# Reshaping a nanobody against a Bacteroides DUF3850 protein

The target was a DUF3850 domain-containing protein from Bacteroides. Its site combined aromatic and aliphatic side chains, in and around helices, with charged strands and loops.

Target sequence: MKHLIEVMFADAIPNFKLTITNIVMNHELKTWPPYYQAIIDGKKRFEIRKNDRCFSVGDVLRLREYDPIKEYDPITEKYTGRYCYVRVDYVLSDFLALEEDYVAMSITLIN

Starting nanobody: QVQLQESGGGLVQAGGSLRLSCVASGRTSSDALMVWFRQAPGKERKFVAAILFGRTRYAESVKGRFTISRDNAKNTVHLQMNSLKPEDTAVYYCHSEYEPTDDEYWGKGTQVTVSS

The two are predicted to dock like this:
Amino acid sequence: MKHLIEVMFADAIPNFKLTITNIVMNHELKTWPPYYQAIIDGKKRFEIRKNDRCFSVGDVLRLREYDPIKEYDPITEKYTGRYCYVRVDYVLSDFLALEEDYVAMSITLIN
Amino acid sequence: QVQLQESGGGLVQAGGSLRLSCVASGRTSSDALMVWFRQAPGKERKFVAAILFGRTRYAESVKGRFTISRDNAKNTVHLQMNSLKPEDTAVYYCHSEYEPTDDEYWGKGTQVTVSS
């Protein structure tokens, strides 16, 4: 159903493609399963990360659920297939309680 | 910002046992993926055992003989090695990963030598 609707409107509604392609994903992060679940449950509304990607307010993060112990399973995929998008609403950097090069970020799920 | 130090290696006769320890210091967490690797002379580093959130994995060559365990109060991971064989001779490395960094951390290794 969705694919047929997209095909029918692809040339007639050019802004529809631009709207879909204008989702700005700034960064993609591996998110371990318990943390991923807490985020989608609305319990974990922050991320603490090494700032190796220059995180900024307004960034959109793609959080991909990733189970690192599956590297050591025979013939398995470490990415579970779940993912979500979050927007960075606030960045705490250069803070005494954070190790240098780390940031704490408030995040909001994007549906 | 994580330092890993292995201990407990040494010389042991075939059929014997050793218990390796890996102490993590610095920015440590009970949530880390902790892994033992080993490297025999002239060979590539190979997976031995892993632990994460109480879940464990073992290489086929050590399954049933080695046991990985974790003491979160001491930030220590152990590898109990039983029924040792000469082919278990290697430098054993402790390895950790933490979600926030995407970085990998390695210890300096501890030598295990199993004589026949």
């Amino acid at each position: 159903m969705k694919h047929l609707i997209e095909v029918m409107f692809a040339d007639a509604i050019p802004n529809f493609k631009l709207t879909i392609t204008n989702i700005v994903m700034n960064h993609e992060l591996k998110t371990w399963p318990p943390y991923y679940q807490a985020i989608i449950d609305g319990k974990k509304r922050f991320e603490i990360r090494k700032n190796d990607r220059c995180f900024s307010v307004g960034d959109v993060l793609r959080l991909r659920e990733y189970d690192p112990i599956k590297e050591y399973d025979p013939i398995t995929e470490k990415y579970t297939g779940r993912y979500c998008y979050v927007r960075v609403d606030y960045v705490l950097s250069d803070f005494l309680a954070l190790e240098e090069d780390y940031v704490a970020m408030s995040i909001t799920l994007i549906n | 910002q994580v330092q890993l130090q292995e201990s407990g290696g040494g010389l042991v006769q075939a059929g014997g046992s050793l218990r390796l320890s890996c102490v993590a210091s610095g920015r440590t967490s009970s949530d880390a993926l902790m892994v033992w690797f080993r490297q025999a002379p002239g060979k590539e580093r190979k997976f031995v055992a892993a632990i994460l959130f109480g879940r464990t994995r073992y290489a086929e060559s050590v399954k049933g003989r080695f046991t990985i365990s974790r003491d979160n109060a001491k930030n220590t991971v152990h590898l109990q090695m039983n029924s040792l064989k000469p082919e278990d001779t290697a430098v054993y490395y402790c390895h950790s990963e933490y979600e926030p960094t995407d970085d990998e951390y390695w210890g300096k290794g501890t030598q295990v030598t199993v004589s026949s």

The nanobody's CDR1, CDR2 and framework covered target Trp32, Tyr35, Pro68, Ile69 and Tyr72, while CDR3 lay along target Arg49 and Lys50. Numbering is sequential along each chain. Every structure and binding outcome here was computed, not measured. Each trial was built on and compared with the best design so far, called the reference.

## Trial 1: R57Y+D102E

Binder Arg57 in CDR2 touched target Ile69 and Tyr72 and paired with Asp73, while binder Asp102 in CDR3 sat near target Asp52. The predicted binding outlook was negative. Glu102 gained salt bridges to target Arg49 and Arg53, but Tyr57 traded the Asp73 bridge for a hydrogen bond and left Tyr72, perhaps the greater cost.

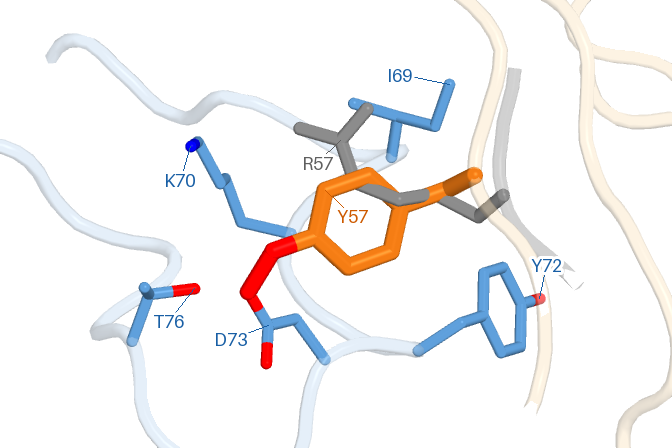
R57Y near target Ile69, Tyr72 and Asp73, with the old side chain gray, the new orange and target residues blue. The close-ups each come from a single predicted structure, whose polar contacts are dashed; the text counts only contacts that most of the models share.

## Trial 2: R27K

Binder Arg27 in CDR1 formed a salt bridge with target Glu99. Against the reference, R27K won on predicted binding and was kept. Lysine still touched that glutamate without the bridge, and binder Pro100 gained contact with target Tyr102. These changes did not clearly explain the gain.

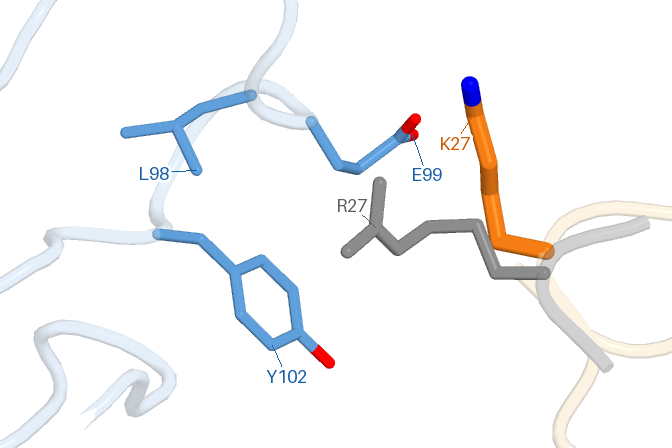
R27K beside target Leu98, Glu99 and Tyr102.

## Trial 3: E97R+T101S

In the binder's CDR3, Glu97 grazed target Trp32 and Thr101 rested on target Lys50. Predicted affinity went up, and both replacements were carried forward. Ser101 kept its contact, while Arg97 formed a salt bridge with target Glu71. Matching that negative charge plausibly helped, though neither replacement was tested alone.

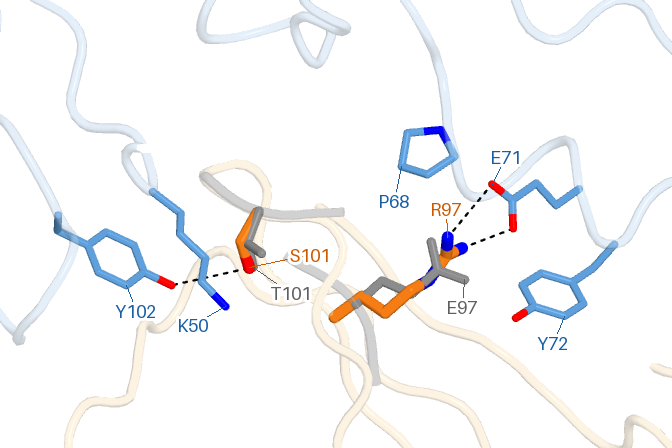
E97R+T101S with target Lys50 and Glu71.

## Trial 4: R97K+D103Y

Binder Arg97 and Asp103 paired with target Glu71 and Lys50, respectively. In this variant, the modelled interaction weakened. Lys97 preserved its bridge, but Tyr103 left Lys50 to lie against target Tyr102. The aromatic contact may not have repaid the lost charge pair.

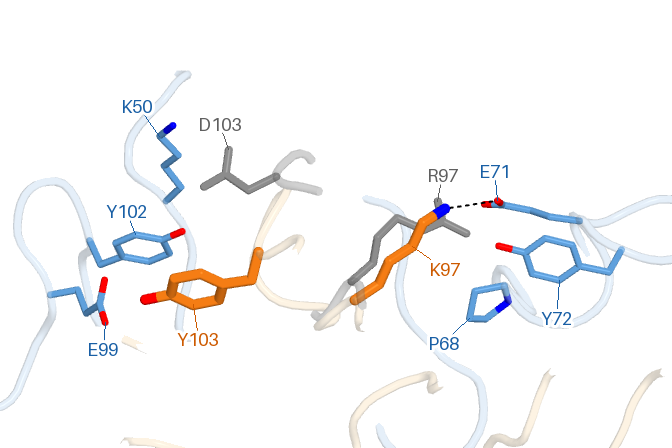
R97K+D103Y near target Lys50, Glu71 and Tyr102.

## Trial 5: E99Y

Binder Glu99 in CDR3 hydrogen-bonded to the target's Trp32 backbone and paired with its Arg49, despite the like charge of nearby Glu47. The prediction flagged a possible affinity loss. Tyrosine hydrogen-bonded to target Glu47 and Arg49, but the salt bridge disappeared, as did binder Pro100's backbone bond to target Lys50. The larger ring probably displaced the loop.

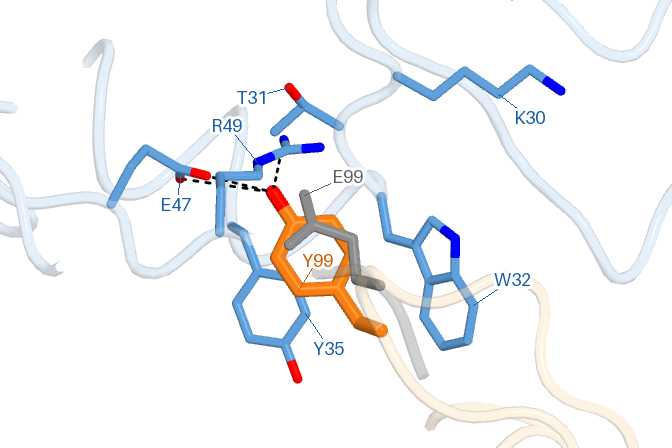
E99Y among target Trp32, Tyr35, Glu47 and Arg49.

## Trial 6: F53M+R97F

Binder Phe53 in CDR2 covered target Trp32, Pro34 and Tyr35, and binder Arg97 paired with target Glu71. The computed binding outlook was strongly negative. The variant could not be placed reliably, so contacts offered no explanation. Giving up both a packed ring and a charge may have been too much.

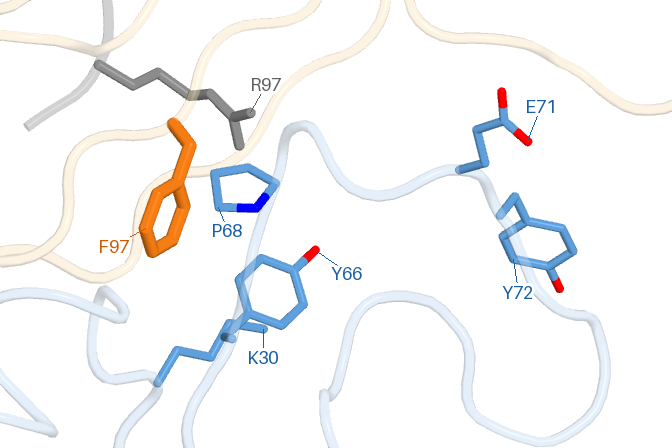
R97F with target Pro68, Glu71 and Tyr72.

## Trial 7: R57G+Y98H

Binder Arg57 lay against target Ile69 and paired with Asp73, while binder Tyr98 in CDR3 brushed target Trp32. Against the reference, the pair lost heavily on predicted binding. His98's backbone bonded to target Tyr35, but Gly57 abandoned Asp73 and scarcely reached Ile69. Removing arginine's charge and long side chain was a plausible cause.

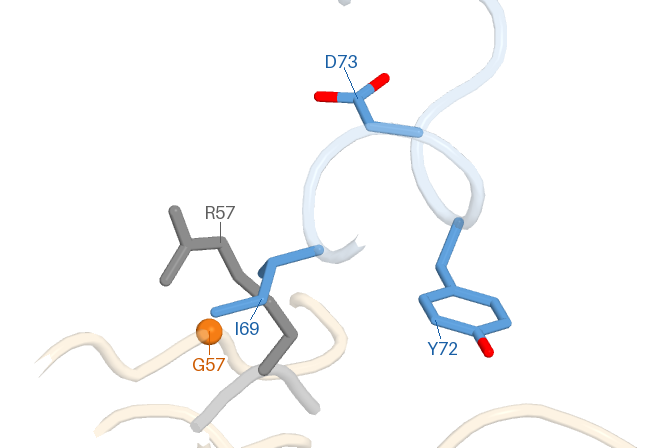
R57G beside target Ile69, Tyr72 and Asp73.

## Trial 8: R55N+E99Y

Binder Arg55 in CDR2 paired with target Asp67 and touched Ile69, while binder Glu99 held target Trp32 and Arg49. Predicted affinity went down. The nanobody shifted, Asn55 found no lasting partner, and Tyr99 again exchanged a salt bridge for hydrogen bonds. Since E99Y alone had also fared worse, the effect of R55N remained unclear.

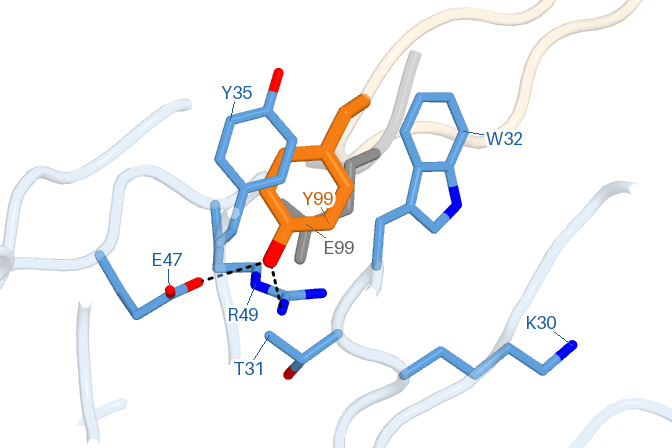
E99Y near target Trp32, Glu47 and Arg49.

## Trial 9: D31H+P100V

Binder Asp31 in CDR1 hydrogen-bonded to target Tyr35. Binder Pro100 in CDR3 touched target Arg49 and Tyr102 and shared a backbone hydrogen bond with Lys50. The variant's predicted interaction strengthened, making it the new reference. Both hydrogen bonds survived, and Val100 nestled against target Ile48 and Tyr102, which probably suited its branched, nonpolar side chain.

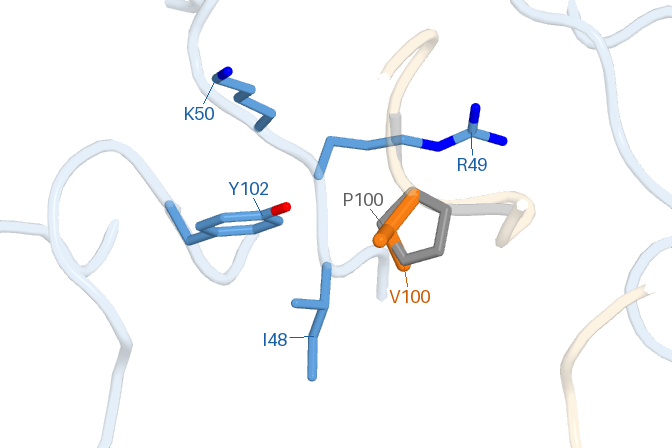
P100V with target Ile48, Lys50 and Tyr102.

## Trial 10: L33W

Binder Leu33 in CDR1 sat among target Trp32, Pro68 and Ile69. The prediction flagged a large affinity loss. Tryptophan no longer contacted Ile69, and binder Val35 and Phe37 came away from target Tyr72. The bulky ring seemingly pried the hydrophobic surfaces apart.

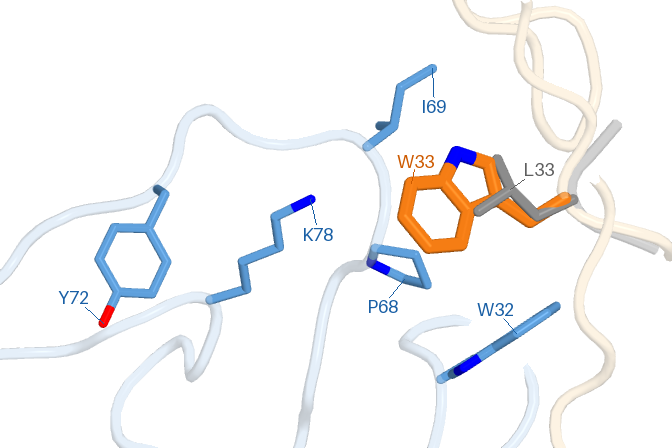
L33W among target Trp32, Pro68, Ile69 and Tyr72.

## Trial 11: Y98H+E99K

Binder Tyr98 only skimmed target Trp32, whereas binder Glu99 engaged target Thr31, Trp32, Tyr35 and Arg49. The predicted outlook was sharply negative. Both new residues hardly reached Trp32, and the glutamate's network vanished. Repulsion between Lys99 and target Arg49 seemed likely, though Y98H, also present in trial 7, could have contributed.

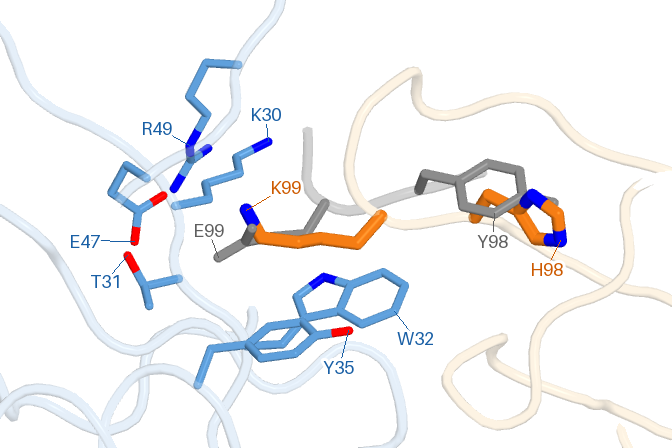
Y98H+E99K near target Trp32, Tyr35 and Arg49.

## Trial 12: D103N

Binder Asp103 formed a salt bridge with target Lys50. D103N roughly tied with the reference on predicted binding and was not adopted. Asparagine hydrogen-bonded to target Lys50 and Tyr102, suggesting that a small polar group could stand in for the charge.

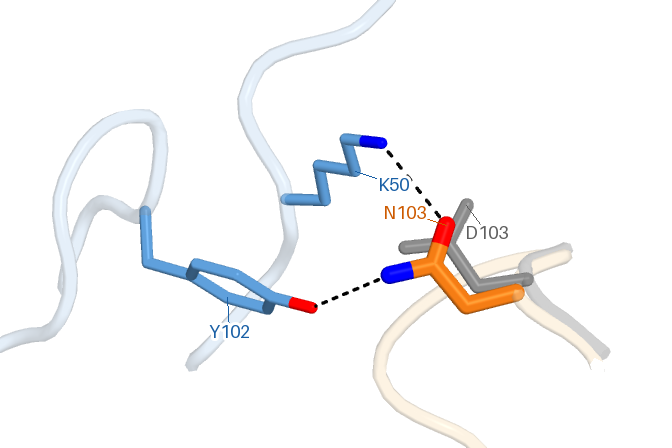
D103N beside target Lys50 and Tyr102.

## Trial 13: I51L+S101I

Binder Ile51 in CDR2 made only glancing contact with target Ile69, and binder Ser101 rested on target Lys50. Predicted affinity fell steeply. Leu51 stayed marginal, while Ile101 moved onto target Tyr102 and binder Val100 lost that contact. Crowding in CDR3 was possible, but the contacts hardly explained so large a drop.

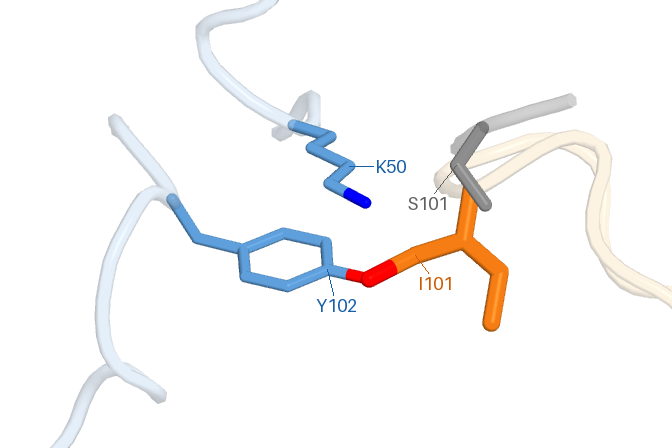
S101I with target Lys50 and Tyr102.

## Trial 14: L52A+Y105R

Binder Leu52 in CDR2 pressed against target Trp32, Pro68 and Ile69, while binder Tyr105 in CDR3 grazed target Tyr102. The modelled interaction was roughly preserved, and the reference stayed. Ala52 made little contact and Arg105 had no consistent partner. New contacts elsewhere, including a hydrogen bond from binder His95 to target Tyr72, may have compensated.

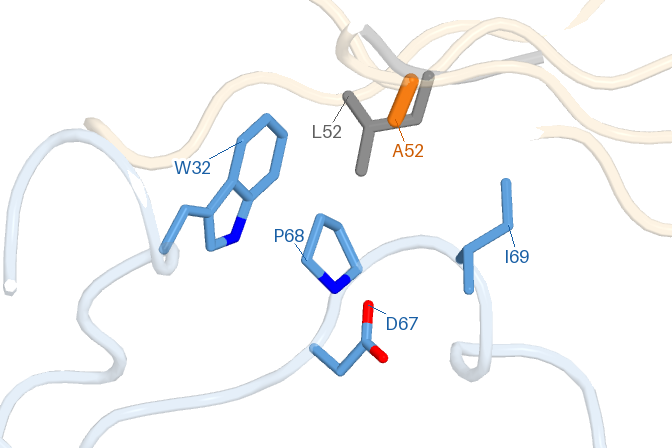
L52A near target Trp32, Pro68 and Ile69.

## Trial 15: L52K

Binder Leu52, still against target Trp32, Pro68 and Ile69, became lysine. The calculation flagged a severe loss of predicted affinity. No dependable arrangement of the complex emerged. Since the alanine variant had held up, burying a charge in this nonpolar patch seemed a likelier cause than losing leucine's contacts.

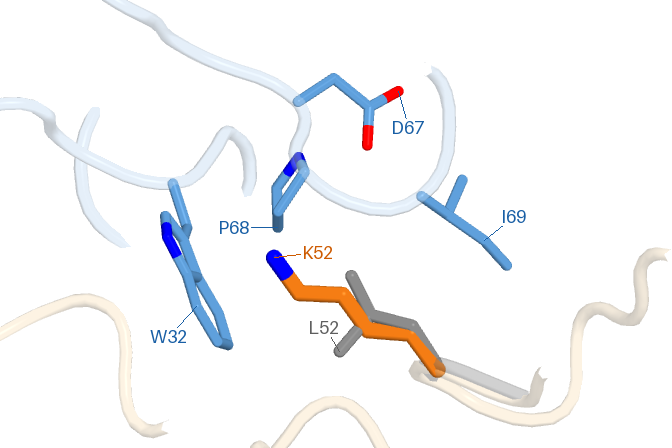
L52K, overlaid on the reference pose, with target Trp32, Pro68 and Ile69.

## Trial 16: L52F+F53S

Binder Leu52 and Phe53 shared target Trp32, with Phe53 also covering target Pro34 and Tyr35. The predicted binding outlook was neutral, so neither replacement was kept. Phe52 spanned target Trp32, Pro34 and Pro68, while Ser53 just brushed Pro34. The new ring apparently took over part of its neighbour's job.

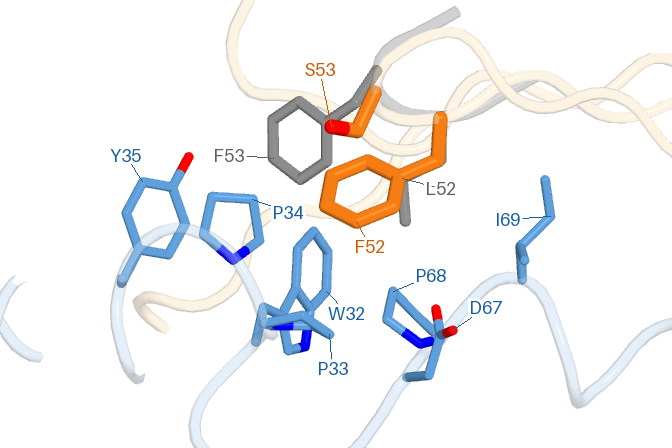
L52F+F53S among target Trp32, Pro34 and Pro68.

## Trial 17: V100P

Binder Val100, which touched target Ile48 and Tyr102, reverted to proline. Against the reference, V100P lost on predicted binding. Proline kept Tyr102 and the backbone bond to target Lys50 but missed Ile48, and binder Glu99 slipped off target Thr31. This isolated a benefit from valine, probably through better packing, while leaving the value of D31H unknown.

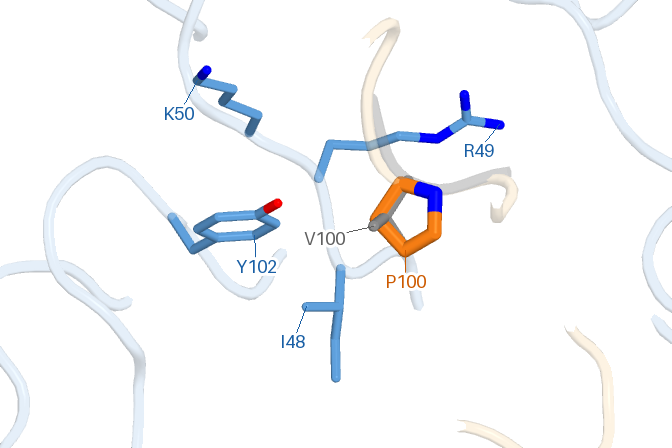
V100P beside target Ile48, Lys50 and Tyr102.

## The final design: R27K+D31H+E97R+P100V+T101S

The overall best came from trial 9. It was predicted to bind far better than the starting nanobody, with a confidently modelled interface.

Final sequence: QVQLQESGGGLVQAGGSLRLSCVASGKTSSHALMVWFRQAPGKERKFVAAILFGRTRYAESVKGRFTISRDNAKNTVHLQMNSLKPEDTAVYYCHSRYEVSDDEYWGKGTQVTVSS

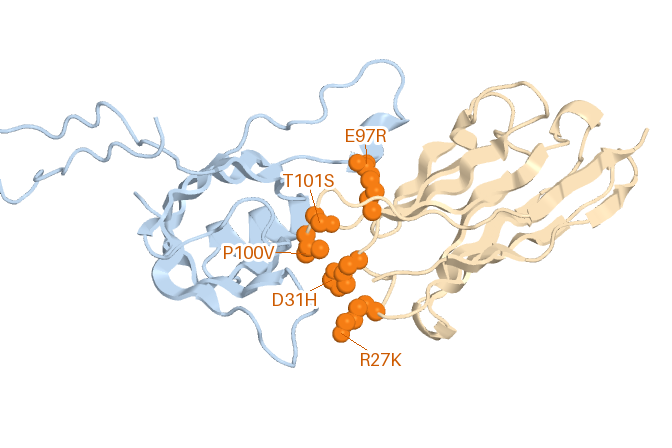
The final complex, with the target pale blue, the binder pale orange and side chains that differ from the start as orange spheres.

## What this target wants from a binder

The predictions favored a closely fitted nonpolar core. Binder Leu33, Leu52 and Phe53 covered the patch around target Trp32 and Pro68, while binder Val35, Phe37, Phe47 and Ala50 met target Tyr72. Binder positions 52 and 53 allowed some redistribution of bulk.

Around that core, the favored designs matched charges: binder Arg55, Arg57 and Arg97 faced target Asp67, Asp73 and Glu71, and binder Glu99 faced target Arg49. Of these, only the glutamate was tested alone. The predictions also preferred lysine to arginine at binder position 27 and valine to proline at 100, and accepted small polar residues at 101 and 103.

They argued against tryptophan at binder position 33, lysine at 52 and tyrosine at 99. Paired replacements added more tentative warnings against lysine at 99, histidine at 98, bulkier residues at 101 or 103, and stripping the positive charge from 57 or 97.